# Tuning a nanobody against a bacterial monooxygenase

The target was an antibiotic biosynthesis monooxygenase from a Polyangiaceae bacterium, and the binder was a nanobody. The binding effects described here, like the structures behind them, were predicted by computation and not measured.

Target sequence: MIEIQVVAKFAIKDGNLDEFKRVANEAMAIVREKEAGTLAYDWYFDDENTTCVVIQRYSSPAALLHHIRHVSGHLAELSKLASRSIEVYGIIPPELAEIIAPFGAKIFVPQLWLERQAV

Starting nanobody: QVQLVESGGGSAQPGGSLRLSCAVSGSIFDIVLRGWFRQAPGKQRELVARIFVDNGYRNYADSVKGRFTISRDNGWNTVYLQSNSLKPEDSAVYYCNVYLYTSEGSPITAYWGQGTQVTVSS

Here is the predicted structure of the unmutated complex.
């Protein structure tokens, strides 16, 4: 019903780039195979390959839950390889907020948005 | 409908152990996540440990890593928290919980037990 956007930022620890990319590729493979509700899962690296930003869009709170259910172990592995921050944008049911809190997610609620009608 | 009953709380000395149990009645097939939280007086409720039903992945609070272990029976009727090397700061009311999700478009629903007291002497 209401889309959820997530921005995850990783500062990759020295020497961990290859393992970070391996885990990222495993998570992407799962998303491609199993997650029709993950509408965007885009991984960006800076020129030095020291910072990675992941731009994510989920069709619903349930889609975000499904993603967490699939990749919770990968998320833990990435947090050993990099320091991270997570920002979640949208209206988050209290139960999902409890589920994402251990990841250190900061939740931002919509106030103003642009909406264009399809023609 | 799901009901949860905790047991196994009580008193322990520092360095001791307790095993908490959470029996689940009702439909277990829609449960996606099982957890243990605790709340000490004057503090907010905090996650202690959880287990994802689909893949068995476990999370632990940093304060209990290496000391506490979440586990379950083969049928997912009971979830356990083996609490070793107990410290006075582990004293709290411990609550088990589950999260349910049935289908696309339905809400995520949580159920909580009544709580069981753990007291570690100082």

Residues are numbered sequentially along each chain, not by an antibody scheme.

The starting design sat against a helical surface. Its CDR1 placed V32 on target R69 and L33 on target I99. In CDR2, F52 and Y57 covered the target stretch from I68 to A76, while D54 and N55 made polar contacts with R69. Binder R50 and framework L47 met target P102. CDR3 reached the target around L65 and E95 through Y99, Y101 and I108. This design served as the first lead.

## Step 1: D54G + Y57R

Binder D54 formed a salt bridge with target R69, and Y57 lay across target S72, G73 and A76. Replacing both gave a design far inferior by the score, with no reliable pose. Losing a charge pair and an aromatic surface together may have been too much, though their effects could not be separated.

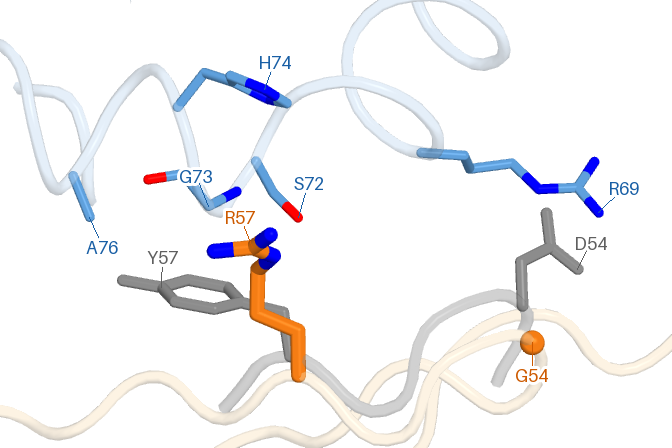
D54G + Y57R laid onto the earlier pose near target R69, S72, G73, H74 and A76, with old side chains gray, new ones orange and target residues blue. Throughout, dashed lines are the polar contacts of just the one model drawn; the text goes by what most predictions agree on, which may be fewer bonds.

## Step 2: Y101E

In CDR3, Y101 rested against target A62, L65 and H66. Glutamate proved superior by the score and joined the current lead. It still touched L65 and H66, but added a hydrogen bond to H66 and a salt bridge with R69. An acid probably suited this polar, positively charged patch. Binder P107 also picked up contacts with target A62 and P93.

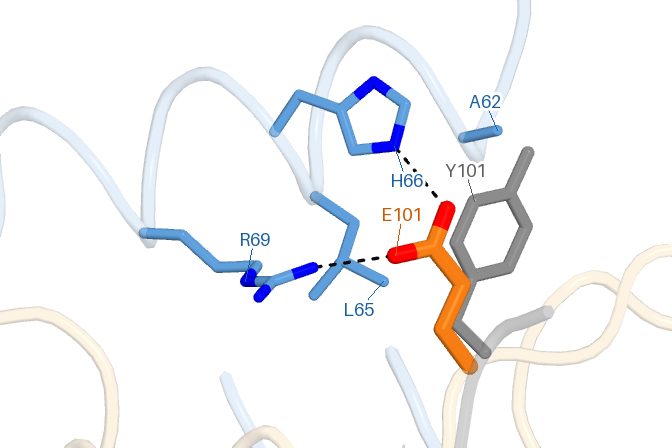
Y101E beside target A62, L65, H66 and R69.

## Step 3: A110K

Binder A110, also in CDR3, only grazed target E95. The lysine version was superior by the score and became the current lead. Its longer side chain lay along E95 and formed a salt bridge with target E98, likely exploiting an acidic patch that alanine could hardly reach.

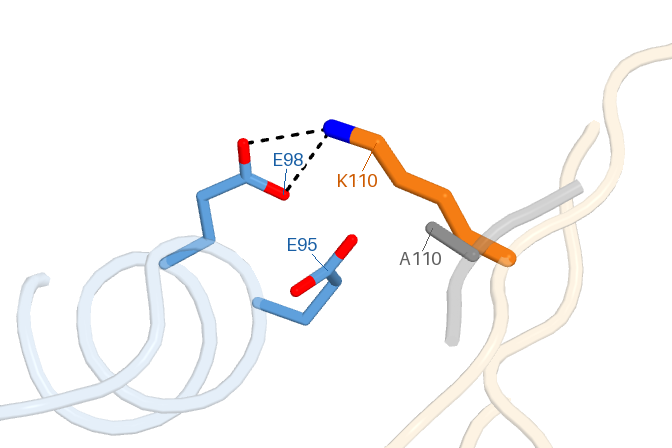
A110K with target E95 and E98.

## Step 4: D30Y + E101L

Binder D30, in CDR1, and E101 both formed salt bridges with target R69, and E101 also contacted L65 and H66. By the score, this pair of swaps was inferior, and neither was kept. Y30 leaned on R69 and hydrogen-bonded to it, while L101 found no stable partner. Giving up both charge pairs may have been the cost.

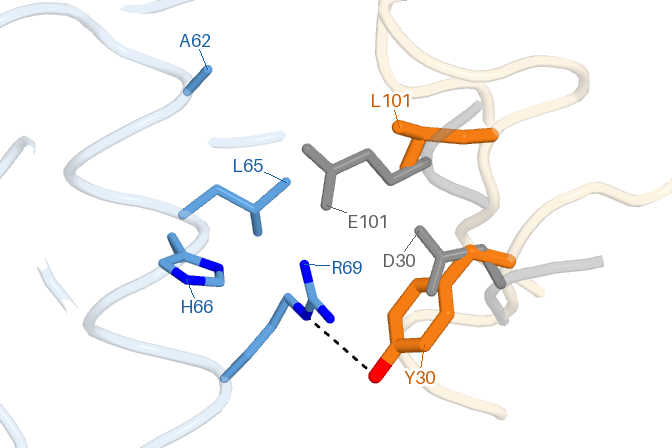
D30Y + E101L near target A62, L65, H66 and R69.

## Step 5: Y57L + E101Q

In the current lead, Y57 touched target S72, A76 and F103, while E101 engaged L65, H66 and R69. The variant came out far inferior by the score. L57 reached only S72, and Q101 only L65. Leucine offers less surface than tyrosine and neutral glutamine cannot form a salt bridge, so either could have contributed.

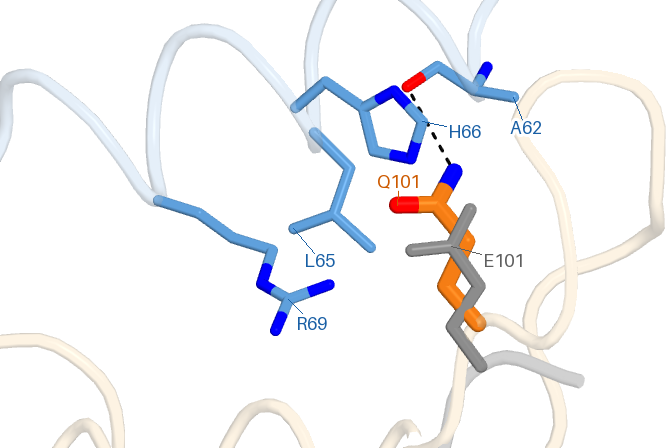
E101Q alongside target A62, L65, H66 and R69.

## Step 6: L33Y + Y99K

Binder L33 and Y99 both pressed on target I99, and Y99 also touched E95 and hydrogen-bonded to E98. The result was far inferior by the score and had no dependable pose. Tyrosine at 33 may have crowded the site, or lysine may have been a poor substitute for the ring at 99, despite the acids nearby.

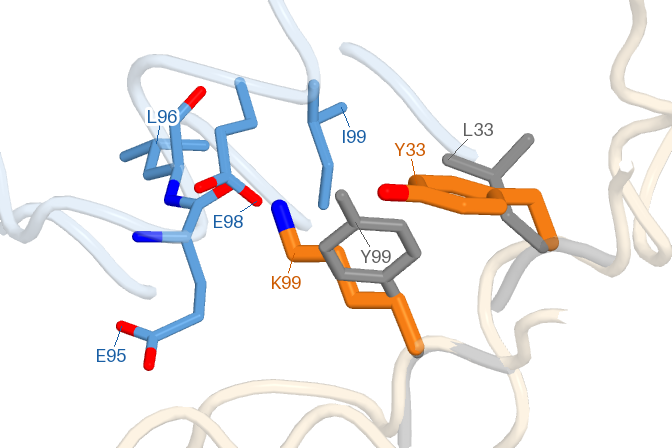
L33Y + Y99K superimposed on the earlier pose, with target E95, L96, E98 and I99.

## Step 7: L33Y + F52T

Here the swap at L33, which touched target I99, came with one at F52, which bridged target I68, S72, I99 and F103. This design was also far inferior by the score, and its placement was uncertain. Threonine probably could not fill the hydrophobic space that phenylalanine occupied, but L33Y remained a suspect too.

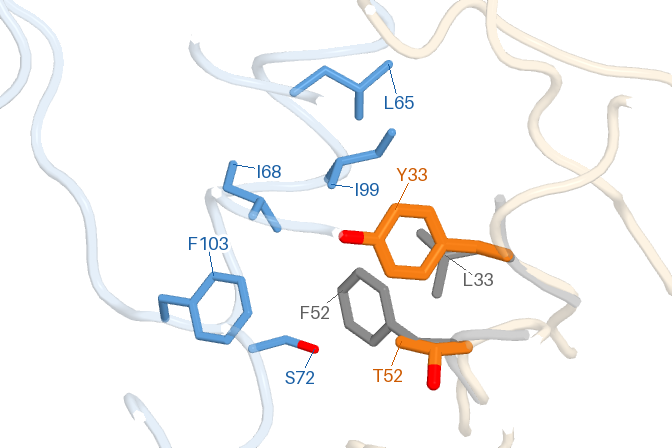
L33Y + F52T placed on the earlier pose, with target L65, I68, S72, I99 and F103.

## Step 8: Y57D

This swap changed only Y57, the ring lying on target S72, A76 and F103. Aspartate was far inferior by the score. It merely brushed S72 and A76, and binder F52 lost its contact with target I68. A short, charged side chain seemed ill suited to covering this uncharged surface.

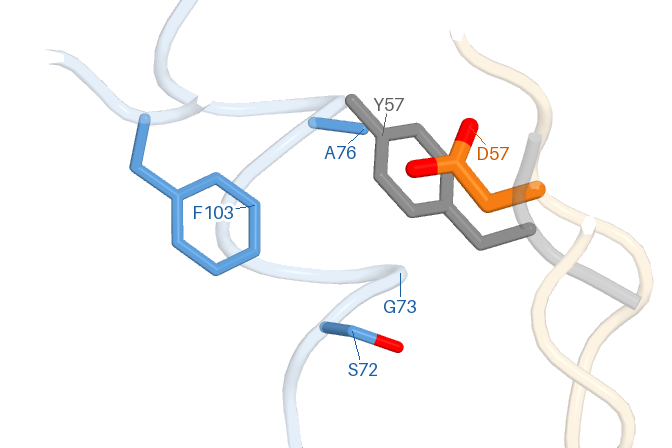
Y57D next to target S72, G73, A76 and F103.

## Step 9: V32I + N59D

Binder V32 sat against target R69, and N59, in CDR2, against target P102. Together the swaps were superior by the score, and both entered the current lead. I32 extended to target L65 while keeping R69, whereas D59 hardly touched P102. Binder N55 gained a hydrogen bond to the R69 backbone, and E101 lost its L65 and H66 contacts. Isoleucine's extra carbon may have helped, but neither swap was tested alone.

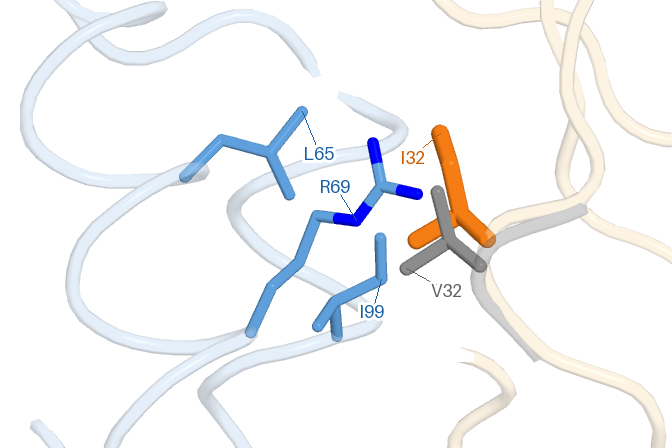
V32I with target L65, R69 and I99.

## Step 10: I108R

In CDR3, I108 nestled against target L65, E95 and L96. Arginine made the design far inferior by the score. It barely reached E95, and binder Y99 and K110 both lost packing against target E98, although E101 regained its L65 and H66 contacts. Despite the neighboring acid, this spot apparently called for a hydrophobic side chain between the two leucines.

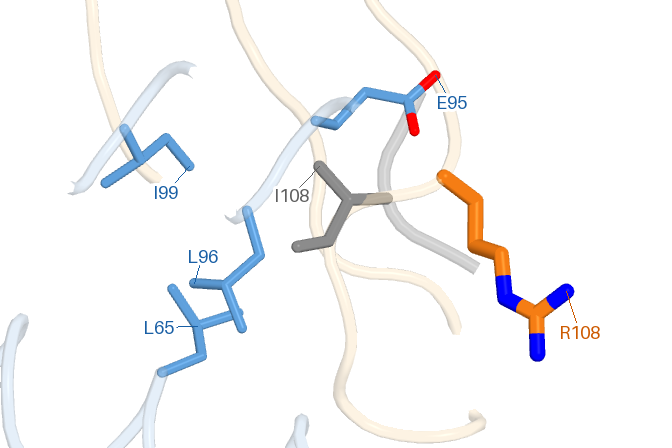
I108R near target L65, E95, L96 and I99.

## Step 11: Y57H + Y99H

Binder Y57 covered target S72, G73 and A76, while Y99 contacted E95, E98 and I99. With histidine at both positions, the design was far inferior by the score. H57 no longer reached A76, and H99 kept only I99, losing the hydrogen bond to E98. The smaller rings probably lacked tyrosine's reach, though the blame could not be divided.

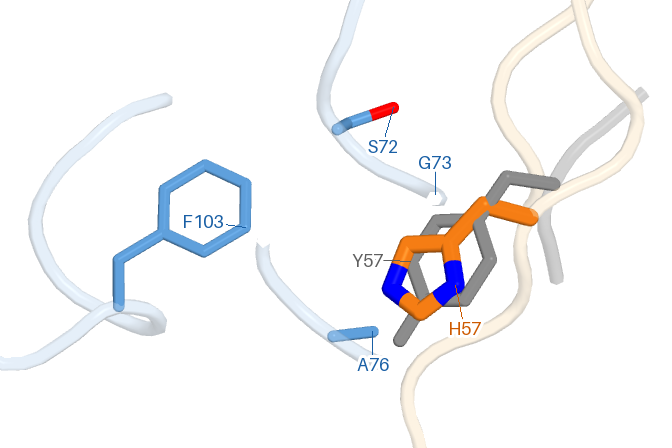
Y57H beside target S72, G73, A76 and F103.

## Step 12: D30K + K110R

Binder D30 had a salt bridge with target R69, and K110 had one with target E98. This combination was superior by the score and took over as the current lead. R110 kept the E98 bridge, but K30 put a positive charge close to R69, and binder I32 lost contact with L65. The contacts did not explain the gain, and neither swap could be credited individually.

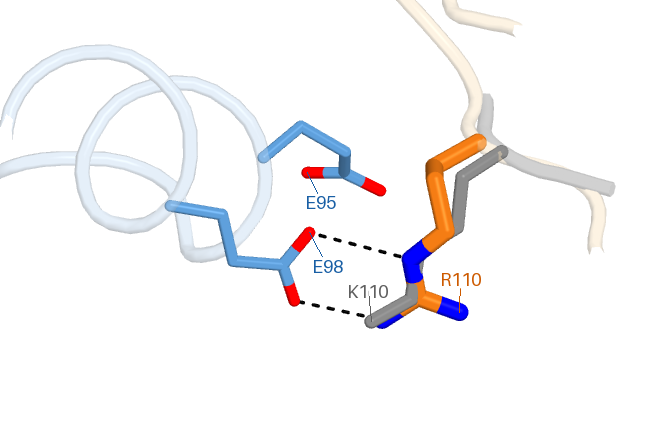
K110R with target E95 and E98.

## Step 13: Y57L

Leucine was now tried alone in place of Y57, which lay over target S72, G73 and A76. The design was far inferior by the score, and no trustworthy pose emerged. Hydrophobicity alone was apparently not enough here. Tyrosine's broad, flat ring probably fitted these small residues better than any replacement tried.

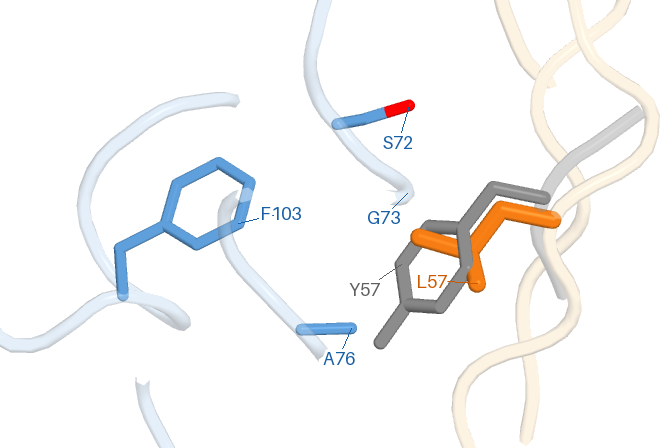
Y57L overlaid on the earlier pose, with target S72, G73, A76 and F103.

## Step 14: N55S

Binder N55, in CDR2, hydrogen-bonded to target S72 and to the backbone of R69 and H70. Serine was inferior by the score and was not adopted. It kept a bond to S72 and made a backbone-to-backbone bond with R69, but lost H70. Its shorter side chain likely supported only part of the network.

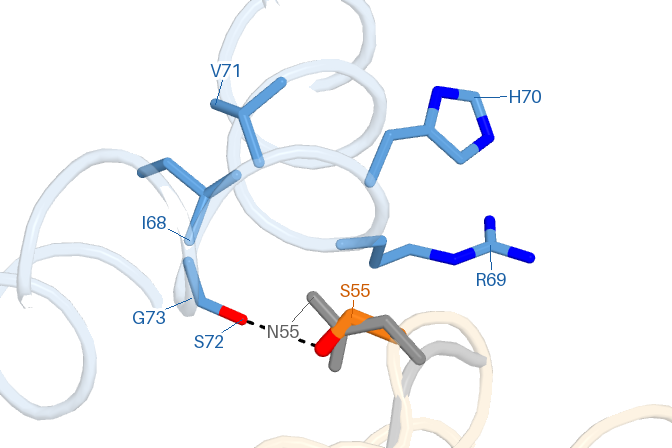
N55S beside target I68, R69, H70, V71, S72 and G73.

## Step 15: N55V

Valine was tried at the same position, where N55 bonded to target R69, H70 and S72. By the score it was far inferior, and its pose could not be trusted. Valine has no side-chain hydrogen-bonding group, and its branching may have strained the loop, which would fit serine's milder penalty.

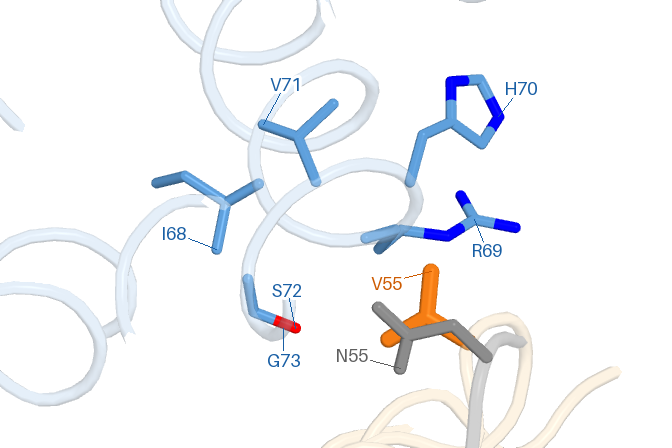
N55V laid onto the earlier pose, with target I68, R69, H70, V71, S72 and G73.

## What this target wants

The best design came from step 12, carrying D30K + V32I + N59D + Y101E + A110R relative to the start. It was far superior to the starting design by the score, and its interface was predicted with confidence.

Final nanobody: QVQLVESGGGSAQPGGSLRLSCAVSGSIFKIILRGWFRQAPGKQRELVARIFVDNGYRDYADSVKGRFTISRDNGWNTVYLQSNSLKPEDSAVYYCNVYLETSEGSPITRYWGQGTQVTVSS

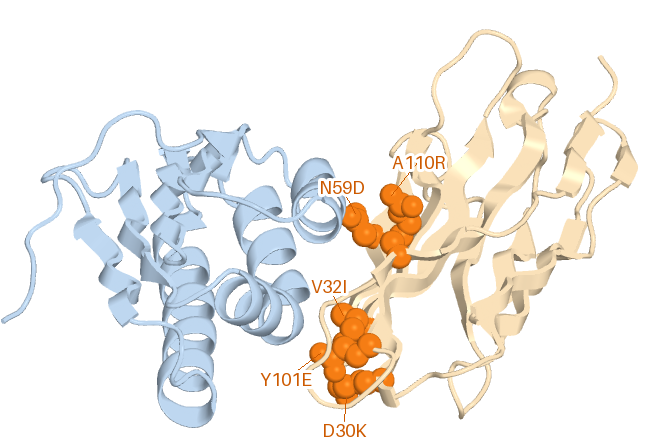
The final complex, with the target pale blue, the binder pale orange and side chains that differ from the start as orange spheres.

The predictions favored tyrosine at binder position 57 over target S72, G73 and A76, hydrophobic isoleucine at 108 against target L65, and asparagine at 55 for hydrogen bonds to the helix. Each was supported by single swaps. They also favored a long, positive side chain at 110 to pair with target E98. Glutamate at 101 was preferred to tyrosine, although its contacts did not persist in the final model.

The rest of the modelled interface rested on binder L33, F52 and Y99 around target I68, I99 and F103, on I32 and D54 at target R69, and on L47 and R50 at target P102. These binder positions were changed only in pairs or not at all, so their individual needs were less certain.

Overall, the predictions argued against shrinking the aromatic rings, putting charge at 57 or 108, or removing the polar side chain at 55. They favored keeping that core intact and tuning the charged residues around it.